The target is an SH3 domain-containing protein from Streptomyces, possibly just one domain of it: MKLKKALVSITATTAALGGFTIGGATPASAAGYGCGSVGRNISDAVHKVVVGDMLNGPSASCRQTRSVASGTTFYAWCGVYNKHGNLWVYGRTSDDSTGWIYSQDLTKESGSVKIC

The starting binder is a nanobody (VHH) of 124 residues: EVQLLESGGGEVQPGGSLRLSCAASGFTVSSDTMSWYRQAPGKQREWVSTITSDGTTNYAESVKGRFTISRDNAKNTLYLQMSSLRAEDTAVYYCARRLSRGRPSLSPEGLYVWGQGTLVTVKP

Computed backbone of the complex, before any changes:
Amino acid sequence: MKLKKALVSITATTAALGGFTIGGATPASAAGYGCGSVGRNISDAVHKVVVGDMLNGPSASCRQTRSVASGTTFYAWCGVYNKHGNLWVYGRTSDDSTGWIYSQDLTKESGSVKIC
Amino acid sequence: EVQLLESGGGEVQPGGSLRLSCAASGFTVSSDTMSWYRQAPGKQREWVSTITSDGTTNYAESVKGRFTISRDNAKNTLYLQMSSLRAEDTAVYYCARRLSRGRPSLSPEGLYVWGQGTLVTVKP
Repeated sequence: MKLKKALVSITATTAALGGFTIGGATPASAAGYGCGSVGRNISDAVHKVVVGDMLNGPSASCRQTRSVASGTTFYAWCGVYNKHGNLWVYGRTSDDSTGWIYSQDLTKESGSVKIC
Repeated sequence: EVQLLESGGGEVQPGGSLRLSCAASGFTVSSDTMSWYRQAPGKQREWVSTITSDGTTNYAESVKGRFTISRDNAKNTLYLQMSSLRAEDTAVYYCARRLSRGRPSLSPEGLYVWGQGTLVTVKP
């Protein structure tokens, strides 16, 4: 991922009003993640769903694959800053559905989410 | 064009109550998911409560049983009834609208609209 890391010098200074950011100056892996893409299970973070629009990719323009009830536990595996600078999180609901949820539609319970 | 205007904040004693209001304009408050968030000094903003368009409510664990979210569609206003207030409830409280994804012409990533906030201070 050497070239992608060099391209991610654009700062995503935390203004995330949903209560979490991906920590540090970790580069985003945006180039490999479009609609239809899947992330990686590399974090042990637990979140709760505030708004359950689960999509097939890390952008509001991607297709919604599931409507997840507010309050559902979401196991957050990795995150991506998309081309708009918005953080999207890939993971699994407690009923084993996987997909992408916008970071502000989640609230952190425990753990930290790594970049995909 | 869309405005969210919070009011009802102030100073209160521990154990006291306040009702926050969020007057909405430019949209119907029942058409989208509406939430309350709060931000204490030096902390990240945290979620407090949500009411979905169908009326389902959810609360952060720290406020369950003490806070009630509601809305009045005739007045186009969102409320947060807070009771049994504690020092850790001191924060600026924000009303937030989460736009439905299927809406045309909005910025693809501009899903949230925020109010300016109202300060709640719980004094010893």

The site includes the target's loop residues V50, V51, A60 and S70, strand residues D53, L55 and Y102, and helix residues Q104 and D105. The nanobody meets it with its framework and its three binding loops, CDR1 to CDR3. Numbering runs sequentially along each chain, without an antibody scheme, and residues below are the binder's unless marked as the target's. All structures and changes in binding here are computed, and none is measured. Each design is made from, and compared with, the best so far, called the working design.

Q: What does T50V, in CDR2, do?

A: It is predicted to leave binding about the same. Valine has a methyl where threonine has a hydroxyl, and either rests against target V50. The pose shifts and T33 loses contact with target V51. The starting sequence remains the working design.

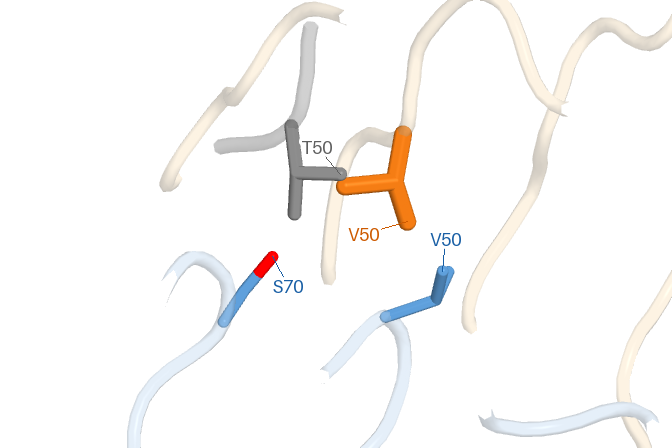
T50V is shown with target V50 and S70, with the old side chain gray, the new one orange and target residues blue. In every panel, a dashed line is a polar contact in that particular model; the discussion ignores those that don't recur across predictions.

Q: What about T33I/G102R/R103E/P104I, spanning CDR1 and CDR3?

A: Computed binding hardly moves. Isoleucine lies against target V51 as threonine did, while T50 slips off target V50. The three CDR3 positions make no lasting contact before or after, and none of the replacements is kept.

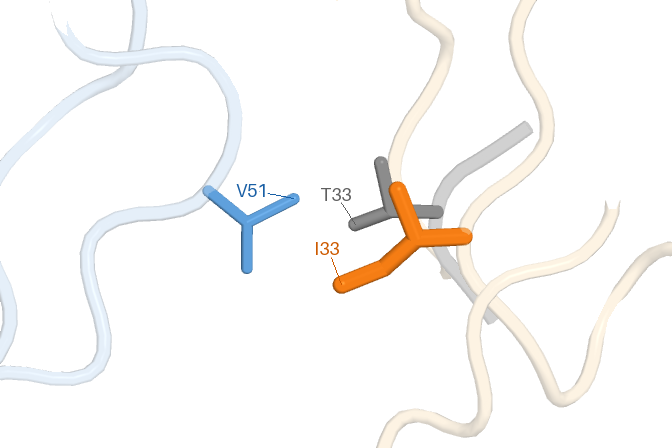
T33I is shown beside target V51.

Q: How does S35I/R103E, in the same two loops, fare?

A: It is predicted to bind far better, and becomes the working design. Serine only grazes target V50, whereas isoleucine packs against it. Framework Y37 joins in on that valine, and W47 settles on target S70 and G71, although T33, T50 and W47 each give up a contact. E103 merely brushes target A60. Burying the hydrophobic valine is the likelier explanation, but the two replacements are not tested apart.

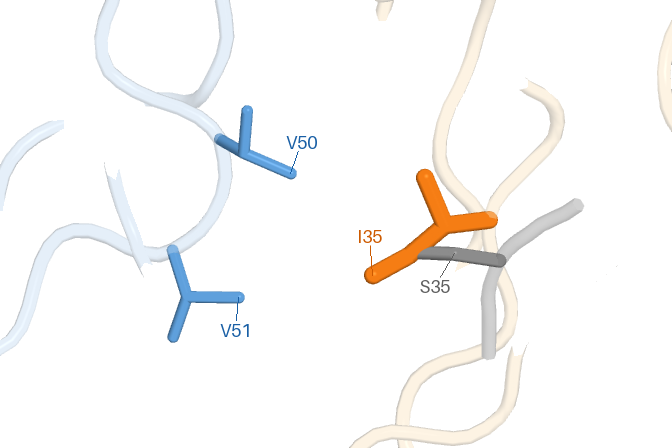
S35I is shown with target V50 and V51.

Q: What follows from T33A/I35S/D54S/P104V, which alters all three loops?

A: Computed binding drops sharply, and the design is set aside. With serine back at 35, both that position and Y37 lose their hold on target V50. Position 33 stays marginal, 54 stays out of contact, and V104 gains a contact with target A60. Uncovering the valine plausibly does the damage, though four replacements leave room for doubt.

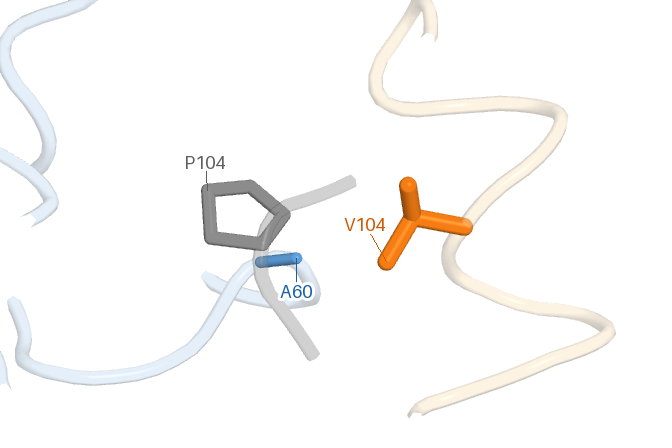
P104V is shown near target A60, with the old binder laid onto the new pose.

Q: And T33I/T50I/G102R/P104V, also across all three loops?

A: This set is predicted to boost binding, and all four replacements are carried forward. I33 closes onto target V51 and V104 onto target A60, while I50 and R102 touch the target only lightly. N58 gains a hydrogen bond to the backbone of target S70, and Y112 meets target Y102. Added hydrophobic contact may explain the gain, but no single replacement can claim it.

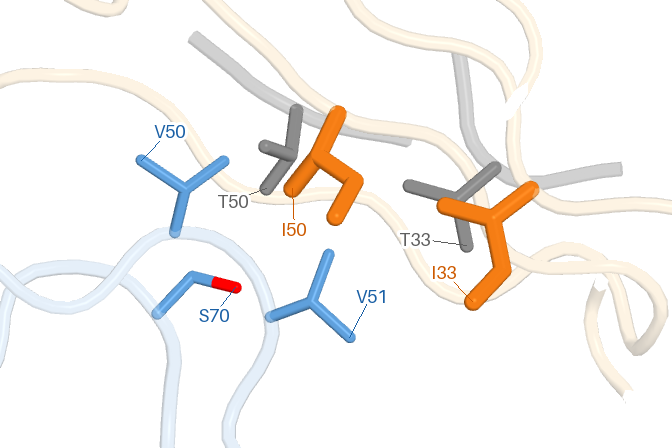
T50I and T33I are shown with target V50, V51 and S70.

Q: What is the effect of L106H, in CDR3?

A: It is predicted to be harmless but no help, and is not kept. Leucine skims target N86, and histidine skims target H84 and N86. P108 also comes against that asparagine. The side chain at 106 seems too peripheral to matter much.

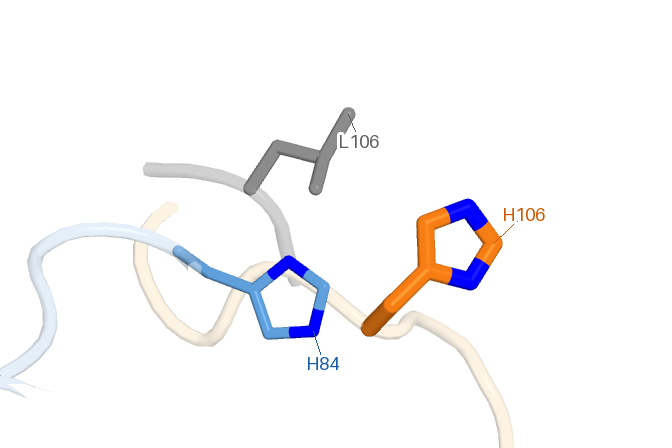
L106H is shown near target H84, with the old binder laid onto the new pose.

Q: What happens with I33Y/R102V, in CDR1 and CDR3?

A: The pair is predicted to bind worse, so the working design stands. Tyrosine keeps the contact with target V51, while valine at 102 loses arginine's faint touch on target A60. W47 and W114 even gain contacts, so the contacts do not readily explain the decline.

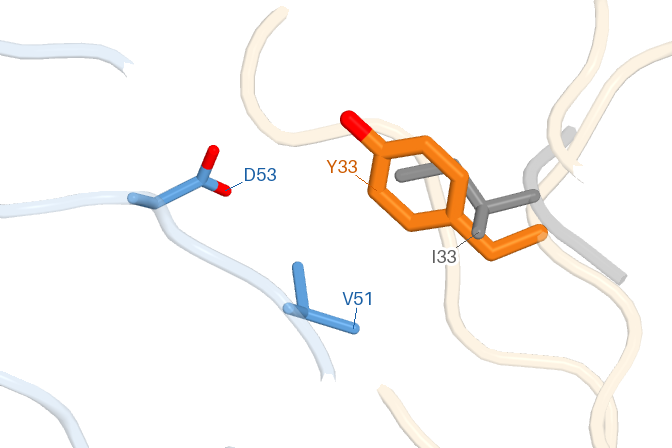
I33Y is shown with target V51 and D53.

Q: How about S105T/Y112N, both in CDR3?

A: Computed binding goes far down, and neither is kept. Y112 lies against target Y102 and Q104, and hydrogen-bonds to target D105 and the backbone of target Q104. The shorter asparagine manages only a hydrogen bond to target Q104. Position 105 has no stable contact either way, so losing the tyrosine is the probable cause.

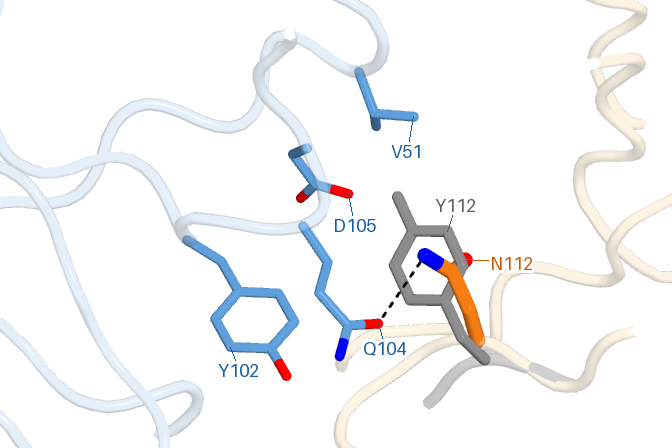
Y112N is shown with target V51, Y102, Q104 and D105.

Q: What does I33Y do alone?

A: It is predicted to be neutral, and isoleucine stays. Either side chain covers target V51, and the shifted pose trades some packing by W47 and L111 for framework hydrogen bonds to target Q104. This suggests that the earlier decline with I33Y/R102V owes more to removing the arginine.

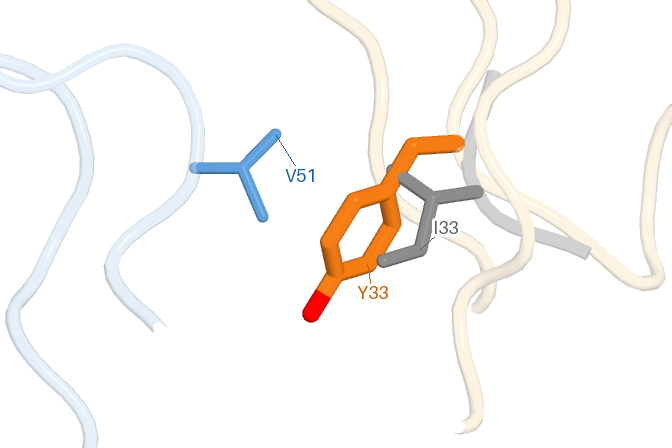
I33Y is shown against target V51.

Q: What comes of L99P, in CDR3?

A: Computed binding goes up, and P99 enters the working design. Neither leucine nor proline holds a contact with the target. However, R102 now lies along target L55 and A60 and hydrogen-bonds to the backbone of target C62, while N58 loses its bond to the backbone of target S70. Proline restricts the backbone, so it may favor a loop shape that presents R102 well.

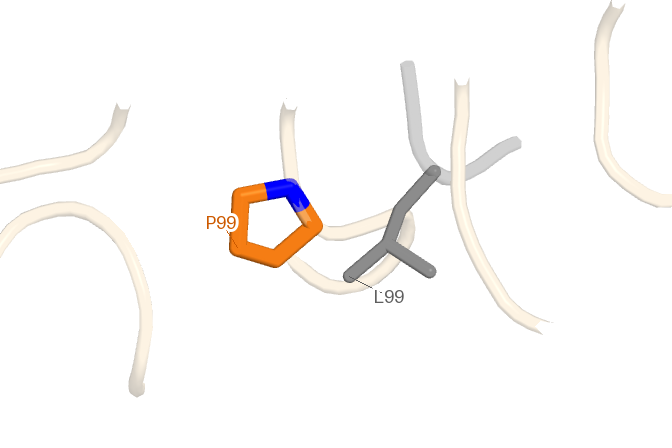
L99P is shown with no target residue close enough to draw.

Q: Where does I33V/I50T/L111Y/Y112F, spread over the three loops, lead?

A: It is predicted to diminish binding, and is dropped. The smaller residues at 33 and 50 scarcely reach target V51 and V50, and Y111 loses leucine's contact with target Y102. F112 still rests on target Q104, but loses tyrosine's hydrogen bonds and its contact with target Y102. R102 also loosens. Any of these losses could contribute.

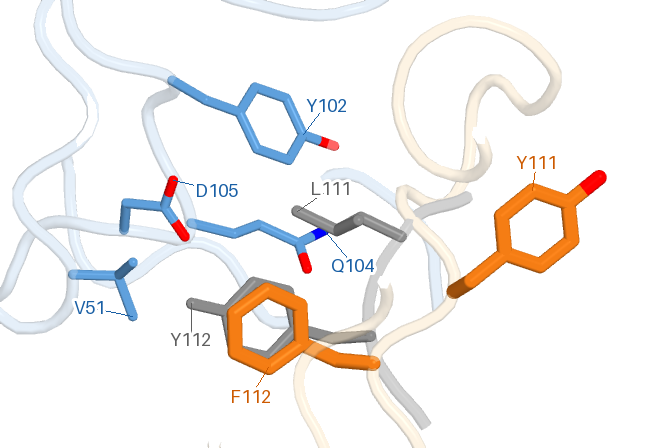
Y112F and L111Y are shown with target V51, Y102, Q104 and D105.

Q: What does S107Q/G110Q/Y112L/V113L, all within CDR3, bring?

A: The design is predicted to bind far worse, and is not adopted. Of tyrosine's contacts, L112 retains only the packing against target Q104. Neither glutamine engages the target, L113 just grazes target K4, and R102 lets go of target A60 and C62. Hydrophobic bulk at 112 appears a poor substitute for a ring bearing a hydroxyl.

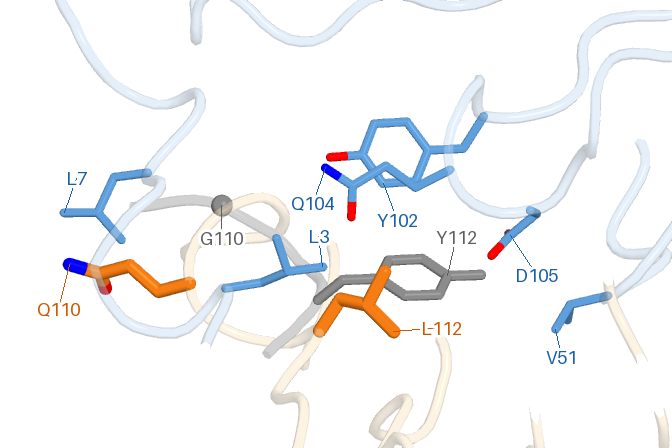
Y112L and G110Q are shown with target residues including Y102, Q104 and D105.

Q: How does I35M/N58H/S107D/Y112R, involving every CDR, turn out?

A: It is predicted to be very harmful, and the working design is unchanged. M35 and Y37 both leave target V50, and R112 keeps none of tyrosine's contacts. H58 and D107 sit much as their predecessors did. Two parts of the interface are disturbed together, so the blame cannot be divided.

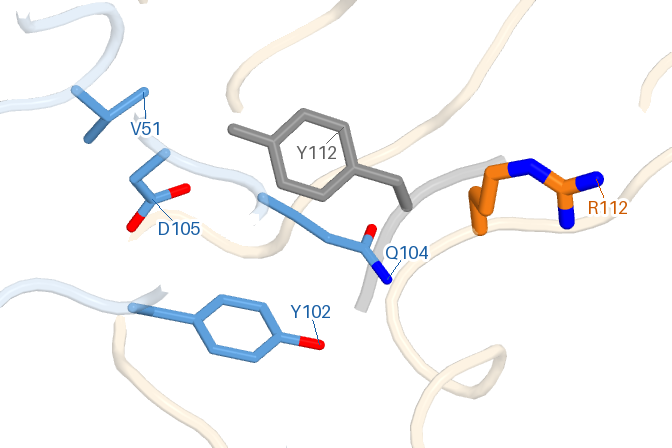
Y112R is shown with target V51, Y102, Q104 and D105.

Q: What about I33Q, in CDR1?

A: Computed binding goes down, so isoleucine is retained. Glutamine still meets target V51, but I50 leaves target V50, and R101 takes over from R102 around target L55 and A60. Since tyrosine is tolerated here, the trouble may be a flexible polar amide against a valine rather than size.

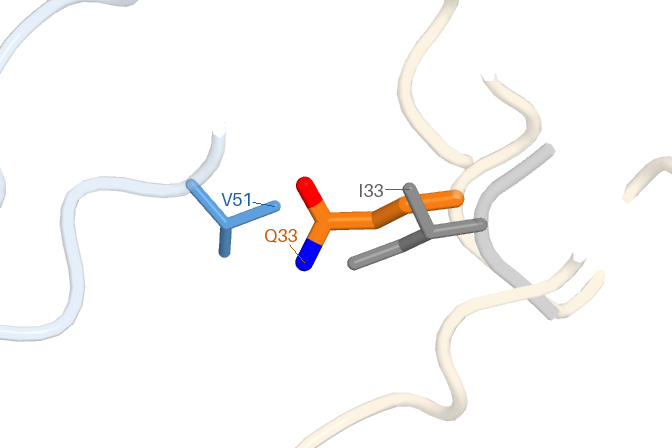
I33Q is shown beside target V51.

Q: What is the result of R98K/G110E, in CDR3?

A: The pair is predicted to diminish binding, and is left behind. R98 rests on target V51 and forms salt bridges with target D53 and D105. Lysine keeps the valine contact and the bridge to target D105, but misses target D53. E110 makes no consistent contact, and R102 loses a hydrogen bond to target Q64.

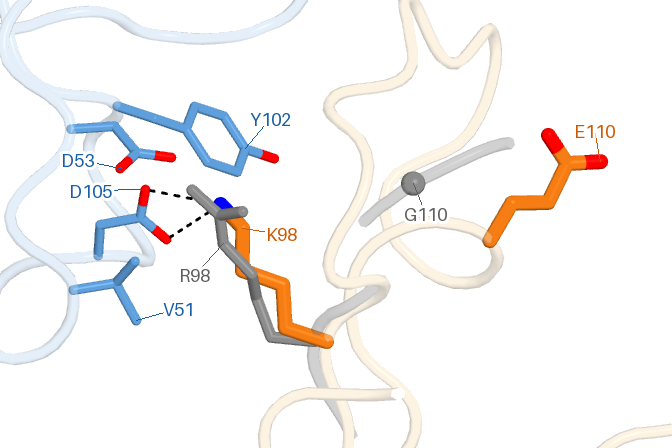
R98K and G110E are shown with target V51, D53, Y102 and D105.

Q: And R98K/G110Q, with an uncharged residue at 110?

A: This too is predicted to bind worse, and is not kept. Lysine again misses target D53, and Q110 stays clear of the target. Negative charge at 110 cannot explain both results. Arginine's broad, forked tip probably spans the aspartates as lysine cannot, although both designs also remove a glycine that the loop may need.

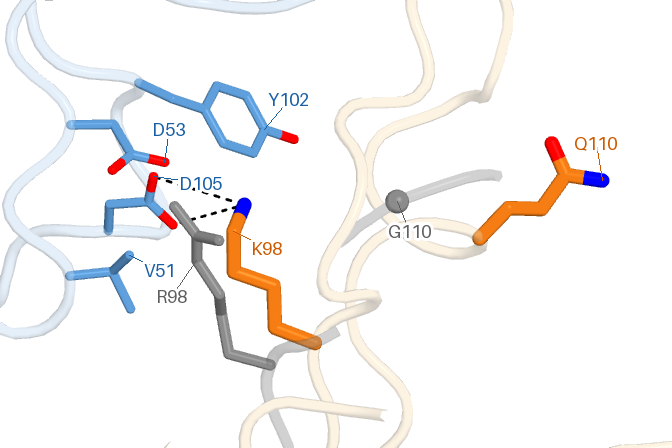
R98K and G110Q are shown with target V51, D53, Y102 and D105.

Q: What happens with R98N/S107I, also in CDR3?

A: Computed binding falls steeply, and the design is discarded. The binder cannot be placed reliably, so there are no new contacts to read. A short, neutral asparagine cannot form arginine's salt bridges, whereas S107 only skirts target H84 and N86, which makes R98N the stronger suspect.

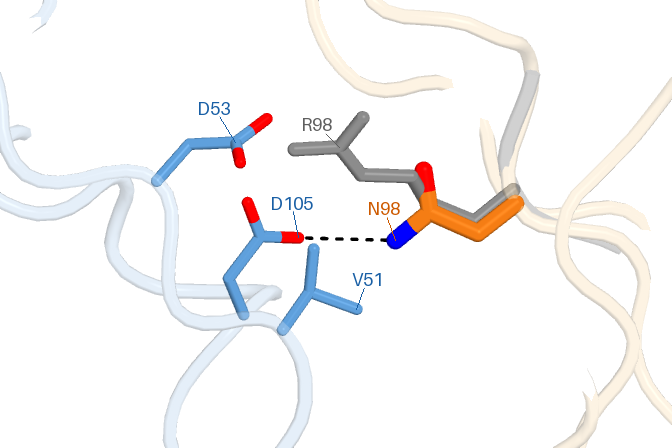
R98N is shown with target V51, D53 and D105.

Q: How does the CDR3 pair E103L/L111S fare?

A: Predicted binding is essentially unchanged, and the working design stays. S111 gives up leucine's contact with target Y102, while position 103 moves from the edge of target A60 onto that same tyrosine. One leucine may be standing in for the other.

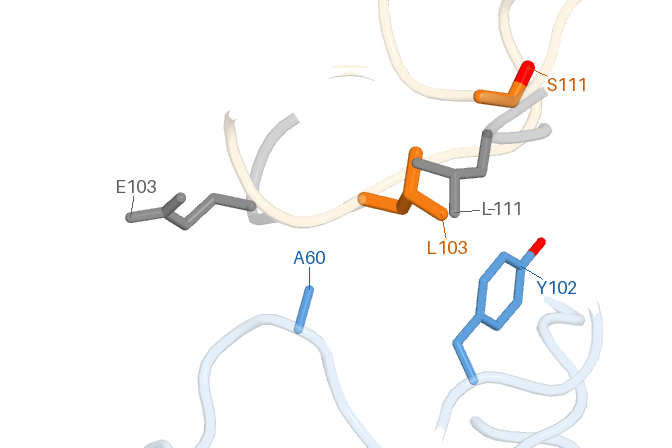
E103L and L111S are shown with target A60 and Y102, with the old binder laid onto the new pose.

The best design overall carries T33I/S35I/T50I/L99P/G102R/R103E/P104V. It is predicted to bind far better than the start, and its interface is modelled with confidence.

Its sequence is: EVQLLESGGGEVQPGGSLRLSCAASGFTVSSDIMIWYRQAPGKQREWVSIITSDGTTNYAESVKGRFTISRDNAKNTLYLQMSSLRAEDTAVYYCARRPSRREVSLSPEGLYVWGQGTLVTVKP

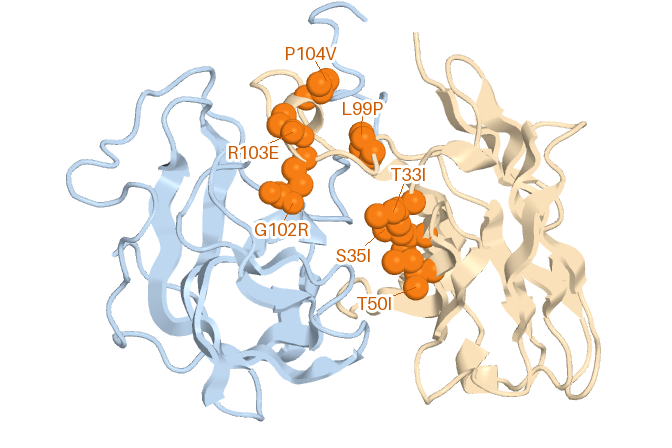
The whole final complex is shown with the target pale blue, the binder pale orange and the side chains that differ from the start as orange spheres.

The predictions favor a binder that covers target V50 and V51 with hydrophobic side chains: isoleucines at 33, 35 and 50, backed by framework Y37 and W47, with tyrosine also tolerated at 33. They favor arginine at 98 to bridge target D53 and D105, and tyrosine at 112 to combine ring packing with hydrogen bonds around target Y102, Q104 and D105. Proline at 99 appears to help an arginine at 102 reach target L55, A60, C62 and Q64.

By the same predictions, the replacements to avoid are glutamine at 33, serine or methionine at 35, valine at 102, and the substitutes tried for R98 and Y112, though all but the first are seen only alongside other changes. Position 106, and 103 and 111 taken together, appear more forgiving.